# Nanobody side chains at the surface of a DUF6968 domain

The target was a DUF6968 domain-containing protein from Niastella, and the sequence used may represent just one domain of it.

Target sequence: MRTYIAERTLYLKNADEEVKEVNLGIGQPYYREEGNWACPIQLIGLFENLSDVPGEDSFQALMLAQNLARTLLNALVEKGWSVYCFEDKEVDVDTLFKVGI

Starting nanobody (VHH) sequence: QVQLQESGGGLVQAGGSLRLSCAASGNISSIFAMGWYRQAPGKERELVASIISQGIAIYADSVKGRFTISRDNAKNTVYLQMNSLKPEDTAVYYCAAVQDVLEWINIYDPDTVPYWGQGTQVTVSS

Structure prediction before any mutation:
């Protein structure tokens, strides 16, 4: 089992008003014997066993993992889904991944 | 429309390796993910692996650690490297493409897949 350094629960409402609980997790970047880095990511409730995100260094791997999560969530929003941090507090996906306003 | 051209199937001894290729052509911009399914005689078609353009993949539990899916975005081609092959890996392997994230969320259900290749036979002898 991977150790995740950041986790949060999201609630996703699909176009049919069905709500999915999704656990977003970002793991600690690690060096691989192949000579590059990787960062674990999870979006449990949508996908099982996503492969770790590769990068040239730990910083890049971490940034790419966050960007993957943002990209997948935005793709769902484009299909009419909504993202909530709490039961009835809808959030903008890009704001969720930004630091500051 | 999307066309999928598979290659690389064949006969191999147990414990051996094989590499499948699948090139996509046509309306490439409509592809969200590409991957492989397999169907053994008398069984339902099942997911093997699927990959998006960012290089992130989903694997079936039965092949995890033995098979590796990869993608060459410039060639719109996906590859399936199959190592440590077992007789139970014997099947027709189908290249597949899905159009959006909704289809990819449901990737374990082959009924959601809009595009298929014609299939390539992989036979693993004991």
């Amino acid at each position: 089992m991977r150790t995740y350094i950041a986790e949060r629960t999201l609630y996703l409402k699909n176009a049919d008003e069905e709500v999915k609980e999704v656990n977003l997790g970002i793991g600690q970047p690690y060096y691989r014997e192949e000579g590059n880095w990787a960062c674990p990511i999870q979006l449990i409730g949508l996908f099982e066993n996503l492969s770790d995100v590769p990068g040239e260094d730990s910083f890049q791997a971490l940034m790419l993992a966050q960007n993957l999560a943002r990209t997948l969530l935005n793709a769902l929003v484009e299909k009419g889904w909504s993202v909530y941090c709490f039961e009835d507090k809808e959030v903008d996906v890009d704001t969720l991944f930004k630091v500051g306003i | 429309q999307v066309q999928l051209q598979e290659s690389g199937g064949g006969l191999v001894q147990a414990g051996g390796s094989l590499r499948l290729s699948c090139a996509a052509s046509g309306n490439i911009s409509s592809i969200f993910a590409m991957g492989w399914y397999r169907q053994a005689p008398g069984k339902e078609r099942e997911l093997v692996a699927s990959i998006i353009s960012q290089g992130i993949a989903i694997y079936a539990d039965s092949v995890k650690g033995r098979f590796t899916i990869s993608r060459d975005n410039a060639k719109n081609t996906v590859y399936l490297q199959m190592n440590s092959l077992k007789p139970e890996d014997t099947a027709v392997y189908y290249c597949a493409a899905v159009q959006d994230v909704l289809e990819w969320i449901n990737i374990y259900d082959p009924d959601t897949v809009p595009y298929w290749g014609q299939g390539t036979q992989v036979t693993v002898s004991s």

The target site comprised a loop from L46 to S51, strand residues I41, V53 and P54, and a helical face bearing L68, T71, L72, A75, L76, E78 and K79. The starting binder approached it through CDR2 and CDR3. Numbering runs sequentially along each chain, without an antibody scheme.

All structures were computer models, and all effects on binding were predicted from them rather than measured. Each step made replacements in the parent, the best binder up to that point.

## Step 1: A57I and I105Y

Together, A57I in CDR2 and I105Y in CDR3 were predicted to diminish binding greatly. In the parent, A57 hydrogen-bonded through its backbone to target S51, while I105 lay against target L46, F47 and L76. The variant could not be placed reliably. Both side chains grew, so crowding was plausible, but neither could be blamed individually. The starting design remained the parent.

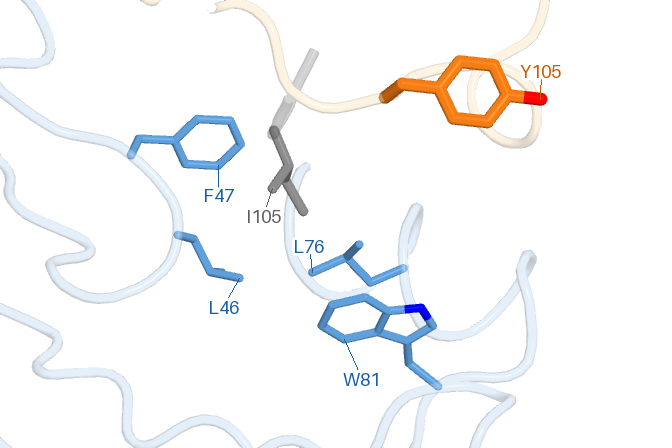
I105Y, laid onto the parent's pose near target L46, F47, L76 and W81, with the old side chain gray, the new one orange and target residues blue. Each close-up shows one of several predicted models, with close polar atoms joined by dashes; a bond that most other predictions lack is treated as absent in the text.

## Step 2: A57V and V101D

With A57V and V101D, predicted affinity decreased sharply. No dependable complex emerged, and the pair was dropped. Binder V101 had touched target A75 and L76, a nonpolar patch that would offer aspartate little compensation for shedding water. Valine also added branching beside the backbone link to target S51, so either change could have contributed.

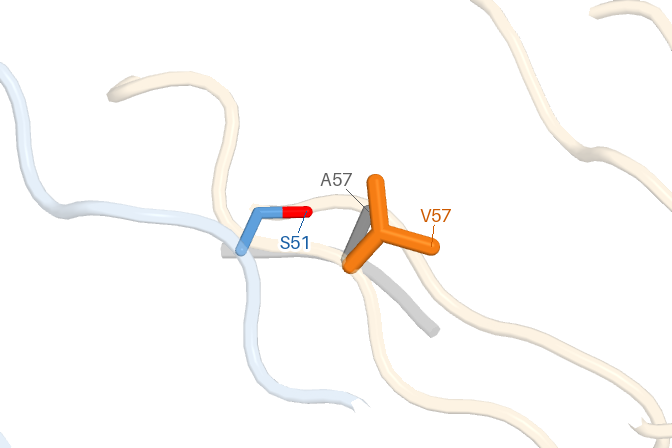
A57V beside target S51.

## Step 3: G55A

G55A, in CDR2, was predicted to diminish binding. Glycine had only grazed target S51, whereas alanine made a backbone hydrogen bond to it and touched target P54. Elsewhere, binder W104 lost contact with target L50. Glycine permits backbone angles that alanine disfavors, so the local gains may have come at a cost to loop shape. G55 stayed.

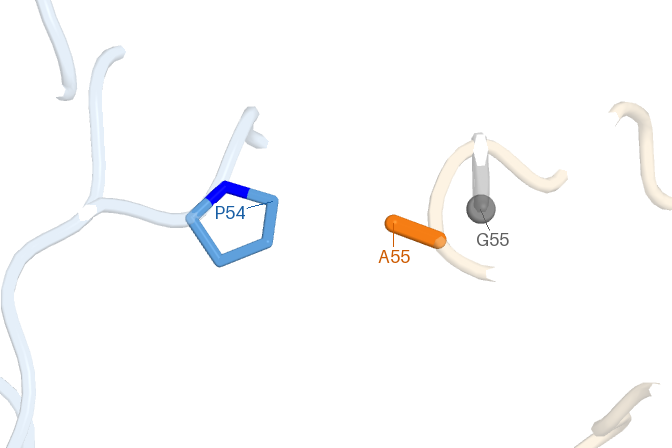
G55A next to target P54.

## Step 4: A57I and L102N

Predicted affinity decreased when A57I was paired with L102N in CDR3. I57 preserved the hydrogen bonding to target S51 and added packing there. N102 still touched target K79 but exchanged leucine's nonpolar contact with target W81 for a hydrogen bond. Binder Y108 reached target E48, while W104 left target L50. Lost hydrophobic contact may have outweighed the new polar bonds, and neither replacement was kept.

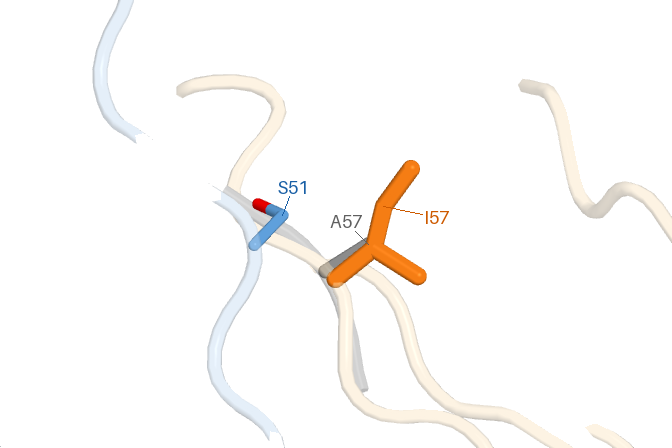
A57I alongside target S51.

## Step 5: I56H and I105F

I56H in CDR2, combined with I105F, left predicted affinity essentially unchanged. Histidine kept isoleucine's contact with target L68 but gave up L50 and V53, instead touching S51 and hydrogen-bonding to its backbone. Binder A57 lost its backbone pairing with that serine. F105 retained target L46, F47 and L76 and added L72, so an aromatic ring could fit here. Gains and losses may have cancelled, and the parent stood.

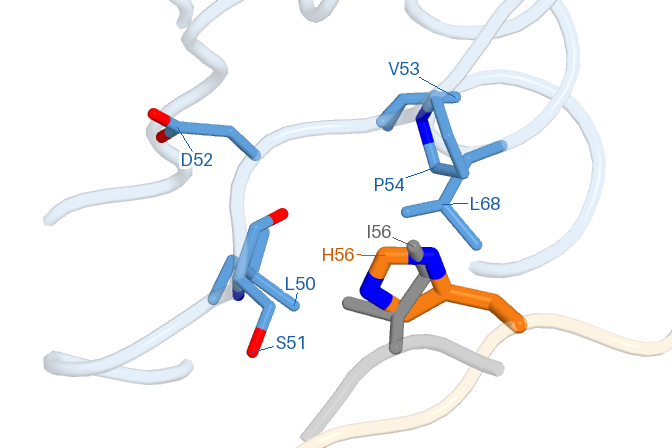
I56H among target L50, S51, V53 and L68.

## Step 6: W104M and I105K

A large decrease in predicted affinity followed W104M and I105K, both in CDR3. The variant had no trustworthy binding geometry and was discarded. The original residues had together covered target L46, F47, L50 and L76. Methionine removed a broad, rigid ring and lysine brought charge to a hydrophobic patch, either of which could explain the loss.

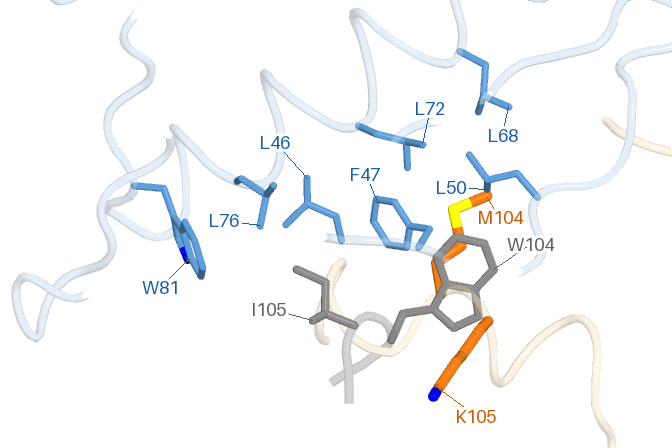
W104M and I105K near target L46, F47, L50 and L76.

## Step 7: I56L

On its own, I56L was predicted to boost binding. Isoleucine had touched target L50, V53 and L68. Leucine retained only L50, while binder Q54 picked up L68. These contacts did not readily explain the gain, although moving the side-chain branch away from the backbone may have eased the fit of CDR2. This variant became the parent.

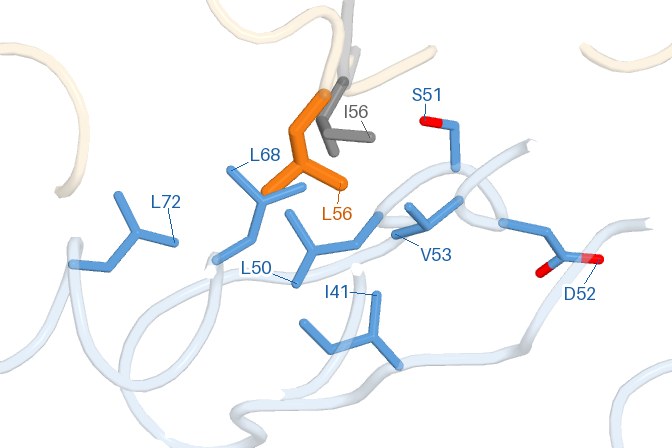
I56L with target L50, V53 and L68.

## Step 8: Q54V and A57Q

The CDR2 pair Q54V and A57Q was predicted to diminish binding severely. The shorter valine scarcely reached target L68, on which glutamine had rested. Q57 maintained the hydrogen bonds to target S51 and added packing. Binder Y59 gained a backbone hydrogen bond to target N49, but W104 lost target L72. Poorer coverage of the helix offered one possible explanation, and the parent was retained.

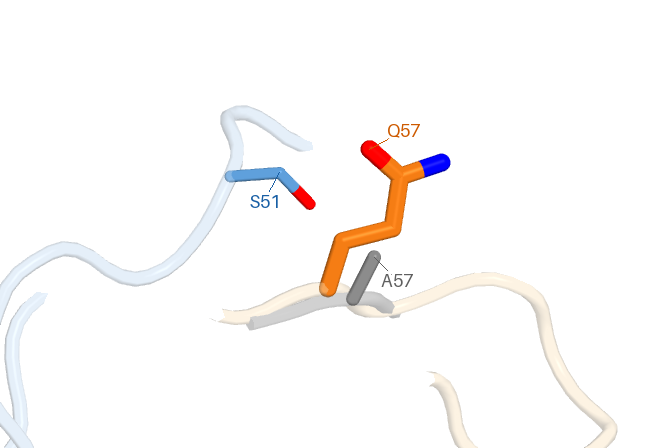
A57Q beside target S51.

## Step 9: I58Y and W104Y

After I58Y in CDR2 and W104Y, predicted affinity decreased steeply. I58 had lain against target F47 and L50, but Y58 merely brushed target P54. Y104 kept tryptophan's contacts with target F47 and L72 and added L50 and L68.

The whole binder shifted, however. Its F32 and I52 met the helix, while Q54 lost target L68, L56 lost target L50, and A57 lost its backbone pairing with target S51. New helix contacts apparently could not repay the displacement of CDR2, and the variant was set aside.

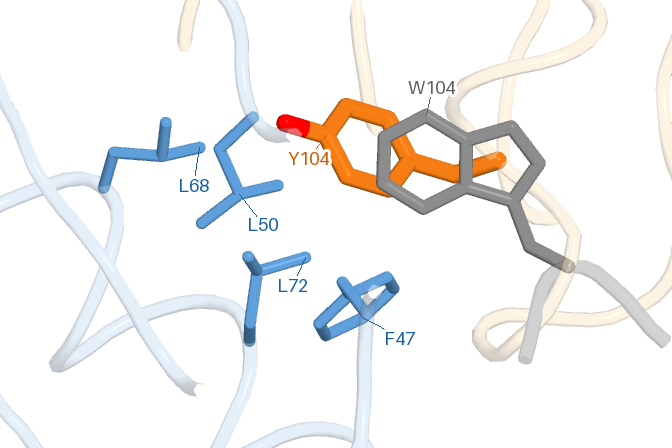
W104Y among target F47, L50, L68 and L72.

## Step 10: G55A and D100Y

Combining G55A with D100Y in CDR3 was predicted to diminish binding greatly. The resulting arrangement was too uncertain to interpret, and it was not pursued. Tyrosine could not reproduce the salt bridge from binder D100 to target K79. Since G55A had already been unfavorable in an earlier parent, that charge pair might account for only part of the loss.

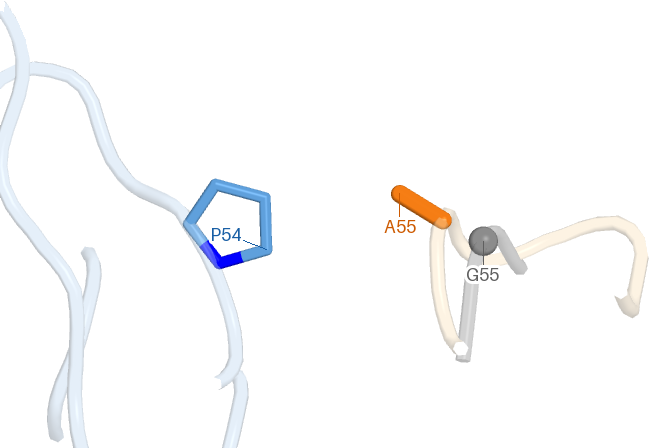
G55A near target P54.

## Step 11: V101I and I105V

Predicted affinity increased with V101I and I105V. The larger I101 kept valine's contacts with target A75 and L76. At binder position 105, the contacts changed from target F47, L76 and W81 to L46 and F47. Binder Y59 gained a backbone hydrogen bond to target N49, while I58 lost target L50. Redistributing nonpolar bulk may have seated CDR3 better, though the individual contributions were unresolved. Both replacements entered the parent.

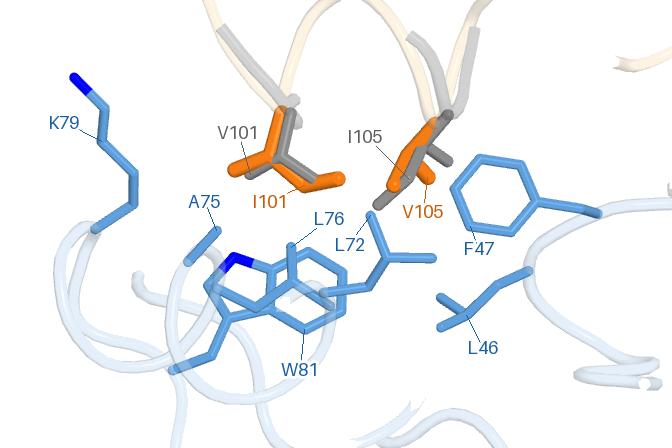
V101I and I105V against target L46, F47, A75 and L76.

## Step 12: I58F and Y108L

I58F, together with Y108L in CDR3, brought a large decrease in predicted affinity. No credible docked arrangement was found, so the parent stayed. Binder I58 had touched target F47, and Y108 had hydrogen-bonded to the backbone of target E48, a bond that leucine's side chain cannot make. As in step 9, a ring at position 58 may have been too bulky, but both cases involved another replacement.

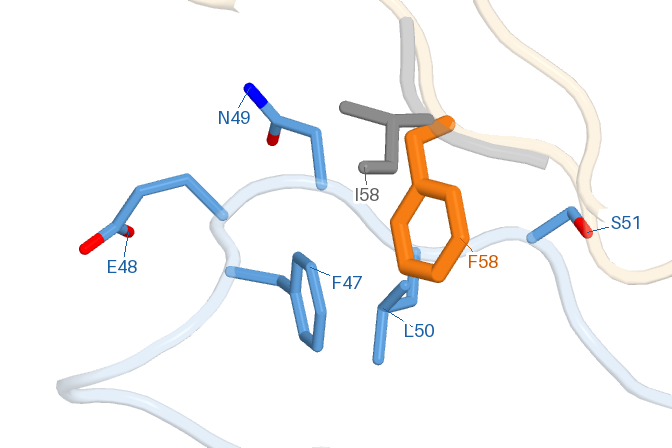
I58F, laid onto the parent's pose beside the target loop from F47 to S51.

## Step 13: I58L

I58L alone made no appreciable difference to predicted affinity. Leucine retained contact with target F47 and also reached L50. This nonpolar stretch of loop seemed to accept either isomer, and the added contact brought no clear advantage. The parent kept I58.

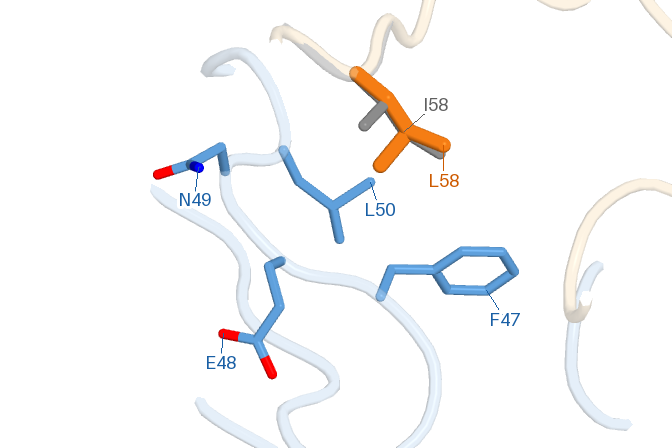
I58L near target F47 and L50.

## Step 14: Q54E

Predicted affinity held steady with Q54E. Glutamate rested against target L68 just as glutamine had. The contact probably relied on the methylene groups that both share, with the new charge finding no partner. The replacement was not carried forward.

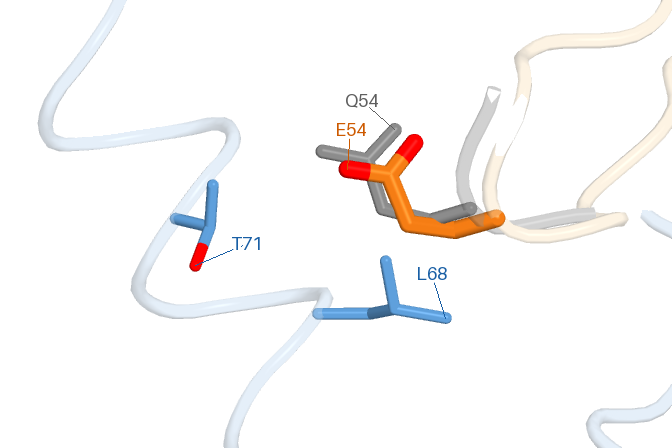
Q54E beside target L68 and T71.

## Step 15: I58L and N106D

Pairing I58L with N106D in CDR3 was predicted to boost binding. L58 extended its contacts from target F47 to N49 and L50. N106 had lacked a stable partner, whereas D106 formed a salt bridge with target K79, which binder D100 released. Binder I101 left target L76 and gained T71 and L72, and L102 reached target A75.

Because I58L alone had been neutral in the same parent, N106D was the likely source of the gain, by itself or in concert with leucine. Relocating the salt bridge may have let CDR3 settle better along the helix. Both replacements were adopted.

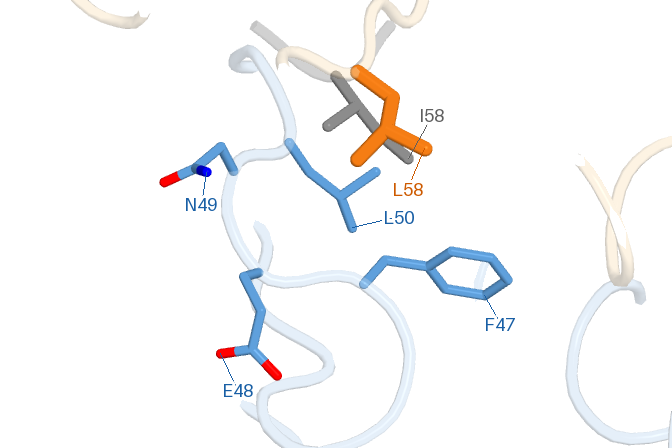
I58L against target F47, N49 and L50.

## Step 16: Q54W

Q54W left predicted affinity about where it had been. Tryptophan preserved glutamine's contact with target L68 and spread onto target V53 and P54, but binder L56 lost target L50. There was evidently room for a ring, although its extra contacts may only have offset that loss. Q54 was retained.

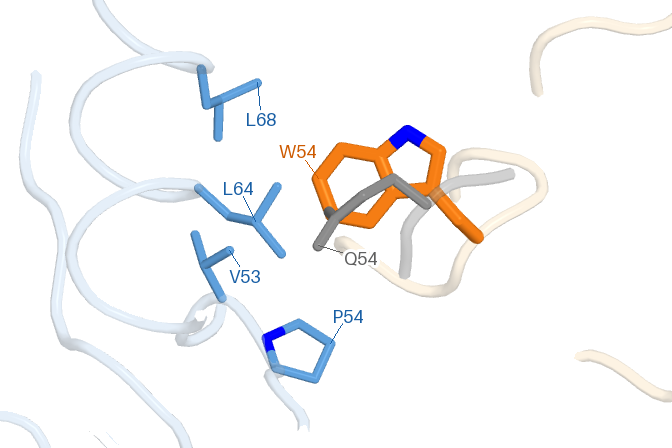
Q54W with target V53, P54 and L68.

## Step 17: L56I and I101L

With L56I and I101L, predicted affinity showed no real change. I56 kept target L68 and traded L50 for V53. L101 held target A75 but lost T71 and L72. Binder framework residue D61 gained packing and a backbone hydrogen bond with target E48, while bringing like charges close together. The contacts gave no clear account of the balance, though leucine's advantage in step 7 may have depended on context. The parent was unchanged.

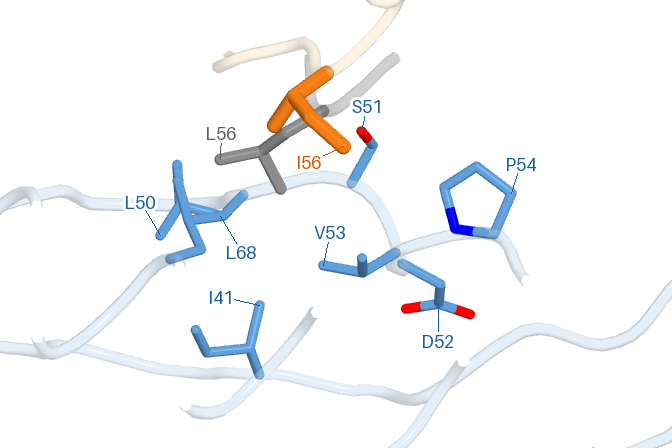
L56I near target L50, V53 and L68.

## The resulting design and the target's preferences

The best design came from step 15 and carried I56L, I58L, V101I, I105V and N106D. Its predicted affinity was far higher than that of the start, and its interface was modelled with confidence.

Final nanobody sequence: QVQLQESGGGLVQAGGSLRLSCAASGNISSIFAMGWYRQAPGKERELVASIISQGLALYADSVKGRFTISRDNAKNTVYLQMNSLKPEDTAVYYCAAVQDILEWVDIYDPDTVPYWGQGTQVTVSS

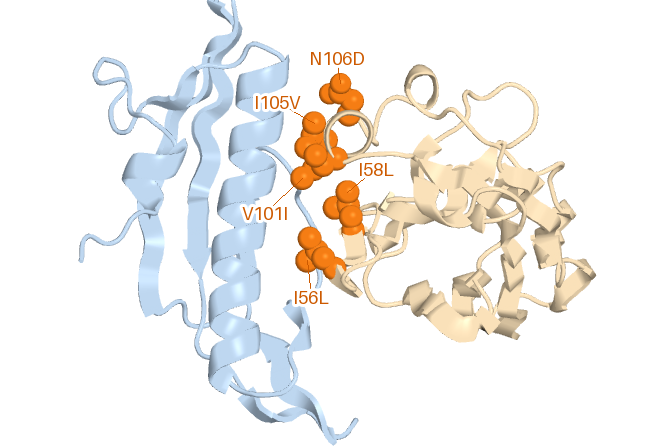
The whole final complex, with the target pale blue, the binder pale orange and side chains that differ from the start as orange spheres.

Along the target loop, the predictions favored aliphatic side chains at binder positions 56 and 58, covering target F47, L50 and nearby L68. They also favored glycine at 55 and backbone pairing from binder A57 to target S51 and from Y59 to target N49, with framework D61 and K64 also bonding to N49. Binder position 54 accepted glutamine, glutamate or tryptophan against target L68.

Toward the helix, the predictions favored a hydrophobic CDR3 surface of I101, L102, W104 and V105, spanning target F47, T71, L72, A75 and L76. An acidic partner for target K79 completed the interface, with D106 filling that role in the best design.

The clearest replacement to avoid was G55A. Larger residues at 57, aromatic rings at 58, charge at 101 or 105, and loss of W104 also accompanied decreases in predicted affinity, though each was tested only alongside another change. Overall, the predictions favored modest reshaping of nonpolar side chains and a well-placed salt bridge, with CDR2 kept paired to the target's backbone.